Reshaping a nanobody against a tail assembly chaperone

The surface this nanobody covers is largely helical. It belongs to a tail assembly chaperone from Amycolatopsis, and it sets oily methionine, valine and leucine side chains beside charged glutamates and a lysine.

Target sequence: MAQKRLELPSGGWVELKDPNFLRGKDRDALIRQLNGGKNGKIDVNDPDATMDAGLRAVKIMAGIMITAWSLPYEPDPADDGTPRSWVLPSVDYTIMDELLASDVVLIEEELKVAQRVLMPQKPSPDQHADPESPSGPESA

Starting nanobody: EVQLVESGGGLVQAGGSLGLSCSASGLEFVFFDFGWYRQAPGKQREFVARITAGGTTDYADTVKGRFTISRDNAKNTVYLQMNSLKPEDTAVYYCSSERVFFPEYWGQGTLVTVSS

Predicted structure:
Amino acid sequence: MAQKRLELPSGGWVELKDPNFLRGKDRDALIRQLNGGKNGKIDVNDPDATMDAGLRAVKIMAGIMITAWSLPYEPDPADDGTPRSWVLPSVDYTIMDELLASDVVLIEEELKVAQRVLMPQKPSPDQHADPESPSGPESA
Amino acid sequence: EVQLVESGGGLVQAGGSLGLSCSASGLEFVFFDFGWYRQAPGKQREFVARITAGGTTDYADTVKGRFTISRDNAKNTVYLQMNSLKPEDTAVYYCSSERVFFPEYWGQGTLVTVSS
Repeated sequence: MAQKRLELPSGGWVELKDPNFLRGKDRDALIRQLNGGKNGKIDVNDPDATMDAGLRAVKIMAGIMITAWSLPYEPDPADDGTPRSWVLPSVDYTIMDELLASDVVLIEEELKVAQRVLMPQKPSPDQHADPESPSGPESA
Repeated sequence: EVQLVESGGGLVQAGGSLGLSCSASGLEFVFFDFGWYRQAPGKQREFVARITAGGTTDYADTVKGRFTISRDNAKNTVYLQMNSLKPEDTAVYYCSSERVFFPEYWGQGTLVTVSS
């Protein structure tokens, strides 16, 4: 299995799967976890529900893609004394909420490729609809 | 509610300069990529510039060396500095935002007119 080590701004690192080796079960797992959100359904016309789904999807995808990491931080520059169980996000994706924002930003950049493989079009009620066609619809 | 609001458009002489701003609210700004697109009358919308959450920039060939995109995470604002403006730069300029697994969000646009 090909893997990439990503050096994080904090000085830590993560190892990521190659998106080209993702399987249909990875896509099914992502979809299943997204549908298990608020009442098992996402109202695409509700901005809060769409925001919450995006936040969950990022963390779930991180759990699919991250195979190893250097966490916990040494030292943790934001340590507030809260005890944390630093399991991989494949075990508990909510651990992603404990990462430094600058590390998350870099990890998310790498997740864009995986998103394109597993979810070719972003969920959006009113996205810019300008594909190859010059007369594409202009959505309000 | 996510809102992107462009400002700074106006009339400028060819060879001049103009700075655009895009204020973002209702999102965690630091995690989003931002872009500028433009649409001249009767033309399809075209890419101008993009800045990632990590600060990496990208430009359309037609604007490289003349336009600069930047972001200020403390002010939740994206900027487009446009120098050496040409009449061909006349368009409505739109700010957009993007994050993996989030919808694209768009502003309503600001008009830039470059007179010869």

Residues are numbered sequentially along each chain, not by an antibody convention. All structures here are computed models, and the binding outcomes are predictions drawn from them, not measurements.

Of the nanobody's three binding loops, CDR3 makes most of the starting contacts, through residues R99 to P103. F31 and D33 contribute from CDR1, and A53 from CDR2. Each mutant is built on the best design so far, the current lead, and compared with it.

1. Q: What do D33→S, V100→L and P103→Y do together? A: They are predicted to weaken binding, so the starting design stays. In that design, D33 forms a salt bridge with target K112, though close to the like charge of E109. Binder V100 rests against target E108, L111, K112 and Q115, and P103 against target T50. The mutant cannot be placed reliably on the target, so its contacts are unknown and no single replacement can be blamed.

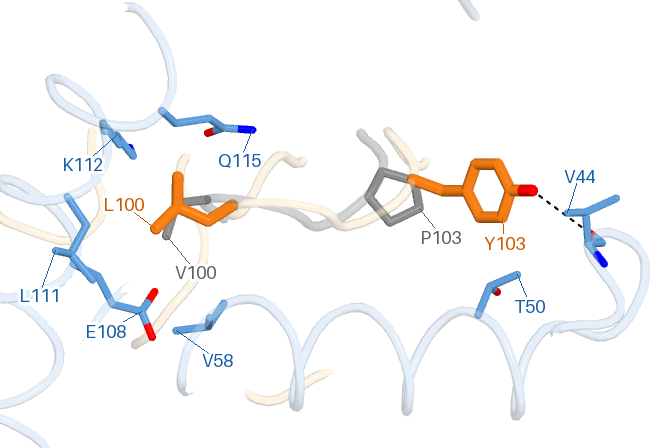
V100→L and P103→Y are shown with target T50, E108, L111, K112 and Q115, with old side chains gray, new ones orange and target residues blue. Throughout, dashed lines are the polar contacts of just the one model drawn; only those that persist from model to model count as bonds in the text.

2. Q: What happens with G54→P in CDR2? A: Predicted binding strengthens greatly, and this becomes the current lead. Glycine only grazes target V105, whereas proline lies against both V105 and E109 as the nanobody shifts. The ring probably supplies useful nonpolar surface, and it may also steady the loop by restricting its backbone.

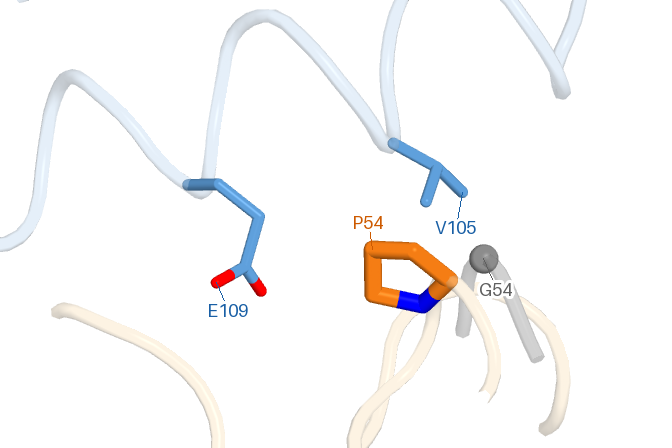
G54→P is shown with target V105 and E109.

3. Q: How does V100→I in CDR3 fare? A: It is predicted to strengthen binding and is carried forward. Valine contacts target E108, K112 and Q115. Isoleucine keeps the last two and trades E108 for V58 and L111, suggesting that its extra carbon reaches more hydrophobic surface. The nanobody also moves, and its framework residue R45 loses contact with target P131.

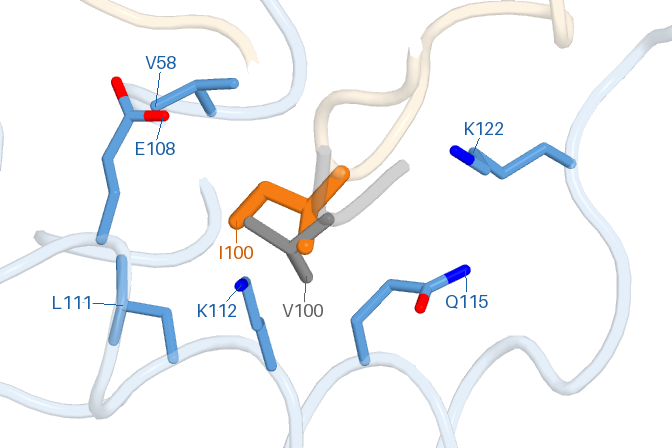
V100→I is shown with target V58, E108, L111, K112 and Q115.

4. Q: What about L27→I, F101→L and Y105→H? A: Modeled binding is much weaker, and the mutant is dropped. F101 nestles against target A57, V58, M61, Q115 and M119, and leucine no longer reaches M119. Binder I27 newly brushes target M51, while H105 brushes it much as tyrosine does. In the shifted complex, I100 trades target K112 for E108, and F102 gains target V58. Losing the aromatic ring at 101 may matter, but this mutant does not isolate it.

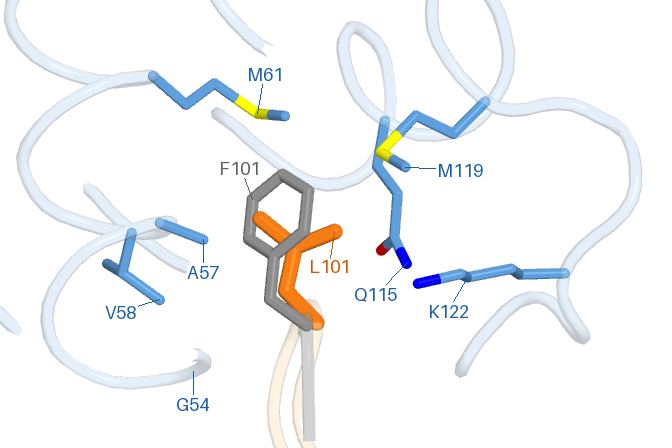
F101→L is shown with target A57, V58, M61, Q115 and M119.

5. Q: What comes of E28→D, V30→I and E104→Q? A: The trio is predicted to strengthen binding, and all three join the current lead. I30 sits firmly against target V105, which valine only skims. D28 gives up a faint contact with target L55, Q104 gains one with target S135, and the nanobody shifts. Better coverage of V105 is a plausible explanation, though the credit belongs to the set.

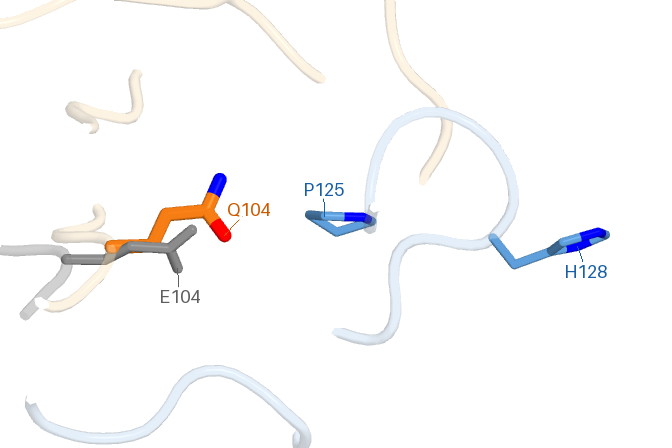
E104→Q is shown with target P125 and H128.

6. Q: How do I30→L, A53→W and F102→M affect the design? A: They sharply weaken predicted binding and are not kept. In the current lead, I30 contacts target V105, A53 grazes it, and F102 covers target M51, G54 and L55. The mutant yields no dependable arrangement. Tryptophan might crowd V105, or flexible methionine might substitute poorly for a flat ring, but these effects cannot be separated.

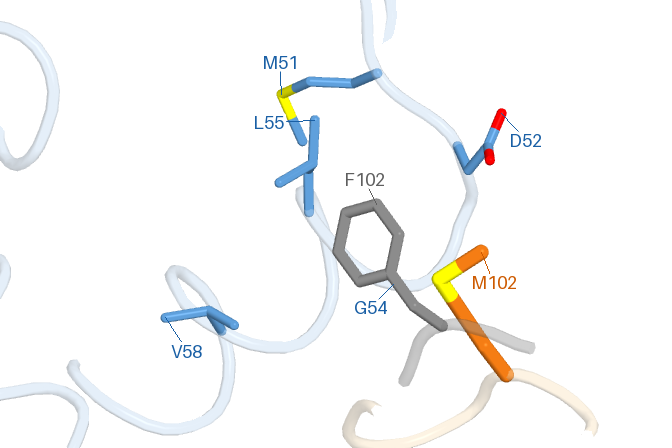
F102→M is shown with target M51, G54 and L55.

7. Q: What does P103→L do? A: Binding is predicted to be much weaker, so proline stays. Both residues contact target T50, and the shifted mutant even adds contacts, from binder F47 to target P125 and from F101 to target L30. The contacts do not explain the loss. Proline may help hold CDR3 in a suitable shape.

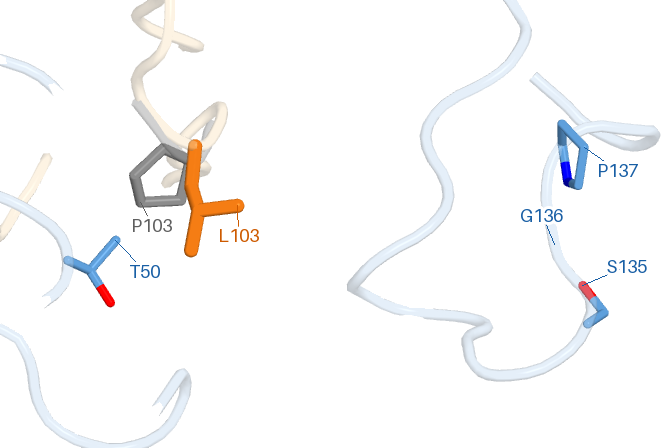
P103→L is shown with target T50, S135, G136 and P137.

8. Q: What follows from F31→W, A53→S and F102→M? A: A large predicted loss of binding leaves the current lead in place. F31 ordinarily lies across target A101, V104 and V105, with A53 at the edge of V105 and F102 on target M51, G54 and L55. No trustworthy complex emerges for the mutant. F102→M has now appeared in two unfavorable mutants, but always in company.

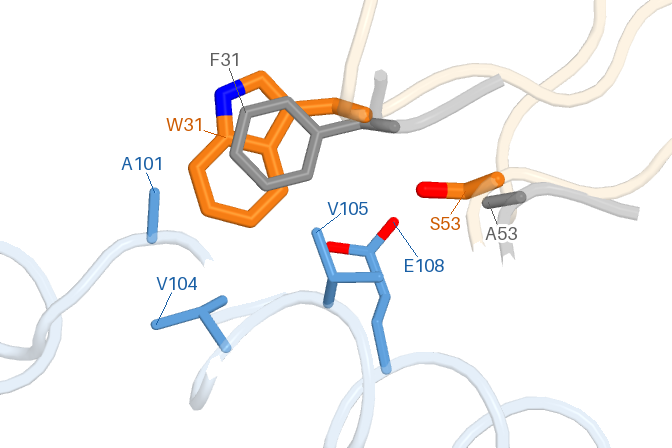
F31→W and A53→S are shown with target A101, V104, V105 and E108.

9. Q: How does L27→F in CDR1 compare? A: Predicted binding is essentially unchanged, and leucine is retained. Phenylalanine turns a glancing contact with target M51 into a fuller one as the nanobody shifts. More contact at this spot apparently brings little net benefit.

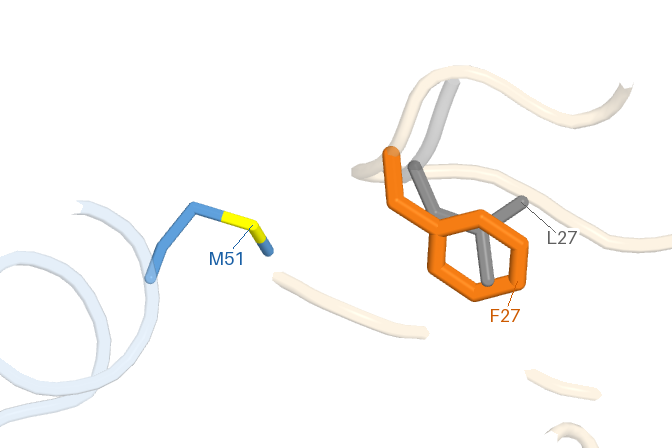
L27→F is shown with target M51.

10. Q: What is the effect of F31→I? A: It is predicted to weaken binding greatly and is discarded. Phenylalanine spans target A101, V104 and V105, while the mutant has no reliable placement. Isoleucine is also hydrophobic, so the ring's size and flat shape probably matter against these small side chains.

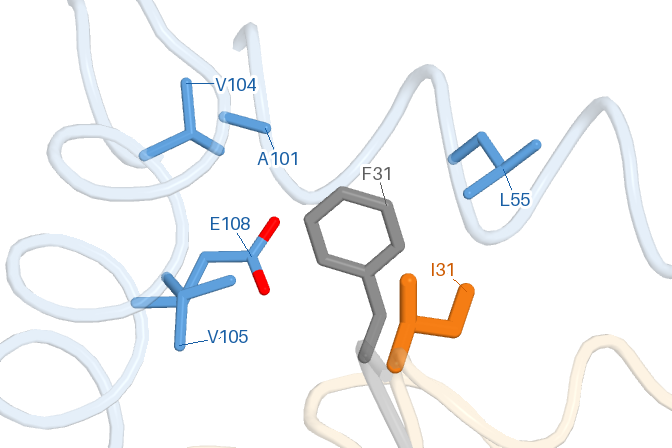
F31→I is shown with target A101, V104 and V105.

11. Q: What about F101→D? A: Predicted binding falls steeply, and the current lead stands. F101 occupies the mostly nonpolar patch of target A57, V58, M61, Q115 and M119. Where the mutant would sit is uncertain, but a short, charged aspartate would likely fill this patch poorly and pay a penalty for leaving water.

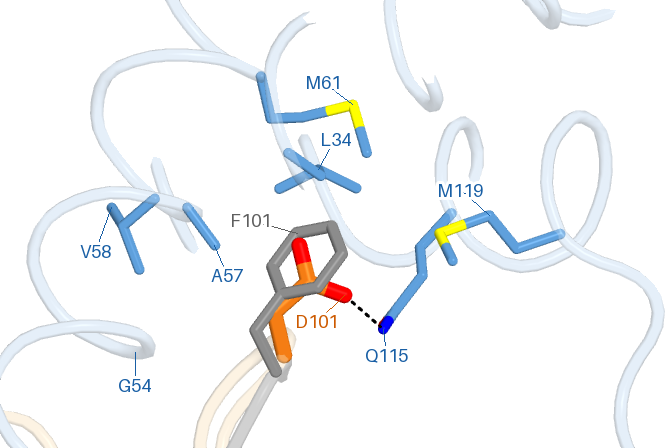
F101→D is shown with target A57, V58, M61, Q115 and M119.

12. Q: How does R99→Y fare? A: This replacement is expected to weaken binding considerably, so arginine remains. R99 forms a salt bridge with target E108, which neutral tyrosine cannot reproduce. Losing that charge pair is a reasonable explanation, although the mutant's contacts cannot be assigned with confidence.

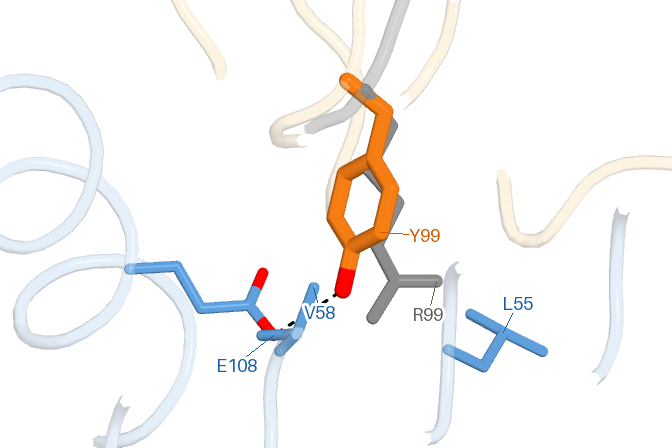
R99→Y is shown with target L55, V58 and E108.

13. Q: What happens when R99→K, F101→A and F102→Y are combined? A: Computed binding is far weaker, and none is kept. The replacements affect the salt bridge to target E108 and the nonpolar patches around target M61 and M51, and no convincing complex results. Lysine keeps the charge with less reach, alanine removes a ring, and tyrosine adds a polar hydroxyl. Any of these could contribute.

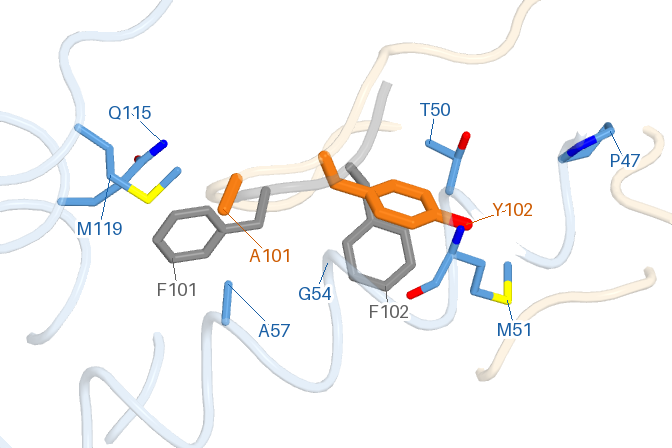
F101→A and F102→Y are shown with target M51, G54, A57, Q115 and M119.

14. Q: What do I30→V, F101→L and Y105→T bring? A: They are predicted to weaken binding greatly and are set aside. V30 only skims target V105, L101 loses target M119, and T105 lacks tyrosine's light contacts with target T50 and M51. As the nanobody shifts, A53 settles onto target V105, F102 gains target V58, and I100 trades target K112 for E108. The resemblance to mutant 4 casts suspicion on F101→L without proving it responsible.

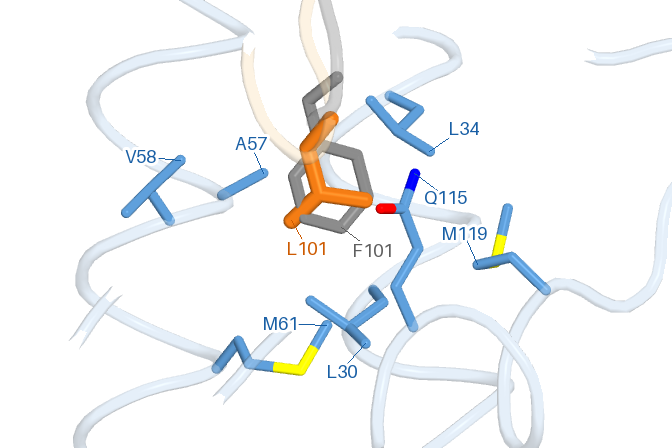
F101→L is shown with target A57, V58, M61, Q115 and M119.

15. Q: What does F101→W do? A: Predicted binding weakens sharply, so phenylalanine stays. Tryptophan keeps all of phenylalanine's target partners and adds target L30, so the contacts alone do not explain the result. The nanobody shifts, and the larger ring may disturb the fit of the wider interface.

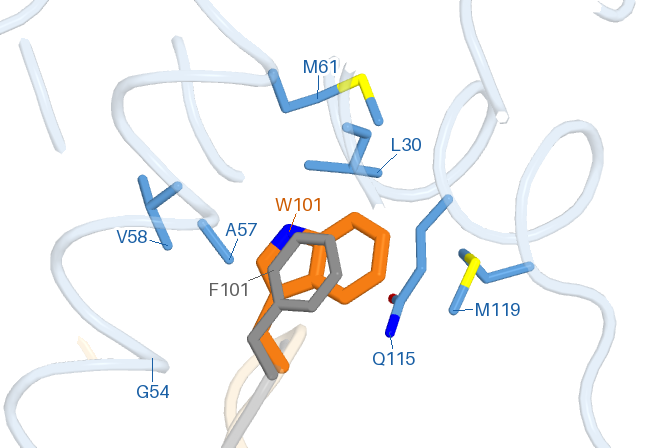
F101→W is shown with target L30, A57, V58, M61, Q115 and M119.

The best design overall is mutant 5, which carries E28→D, V30→I, G54→P, V100→I and E104→Q. It is predicted to bind much more strongly than the start, and its interface is modeled with confidence.

Final sequence: EVQLVESGGGLVQAGGSLGLSCSASGLDFIFFDFGWYRQAPGKQREFVARITAPGTTDYADTVKGRFTISRDNAKNTVYLQMNSLKPEDTAVYYCSSERIFFPQYWGQGTLVTVSS

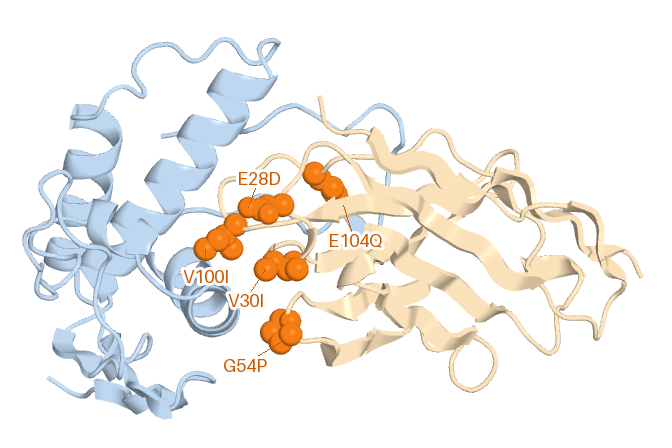
The final complex is shown with the target pale blue, the nanobody pale orange and the side chains that differ from the start as orange spheres.

For this target, the predictions favor closely fitted hydrophobic side chains against the helices. Around target V105, that means isoleucine at binder position 30, phenylalanine at 31 and proline at 54, though I30 gains only as part of a group. In CDR3, they favor I100 against target L111, K112 and Q115, F101 in the patch that includes target M61 and M119, and P103 beside target T50. F102 on target M51, G54 and L55 also looks worth keeping, although it is never replaced alone.

Charge pairs accompany this core, with binder R99 meeting target E108 and binder D33 meeting target K112, and the evidence is clearer for keeping the arginine. The framework adds contacts, with Q39 and R45 on target P131 and W106 on target P134, whose importance is untested.

The predictions argue against isoleucine at 31, tyrosine at 99, leucine at 103, and either a negative charge or a larger ring at 101. Extra contacts alone are a poor guide here, because this surface appears to favor the right shape over added bulk.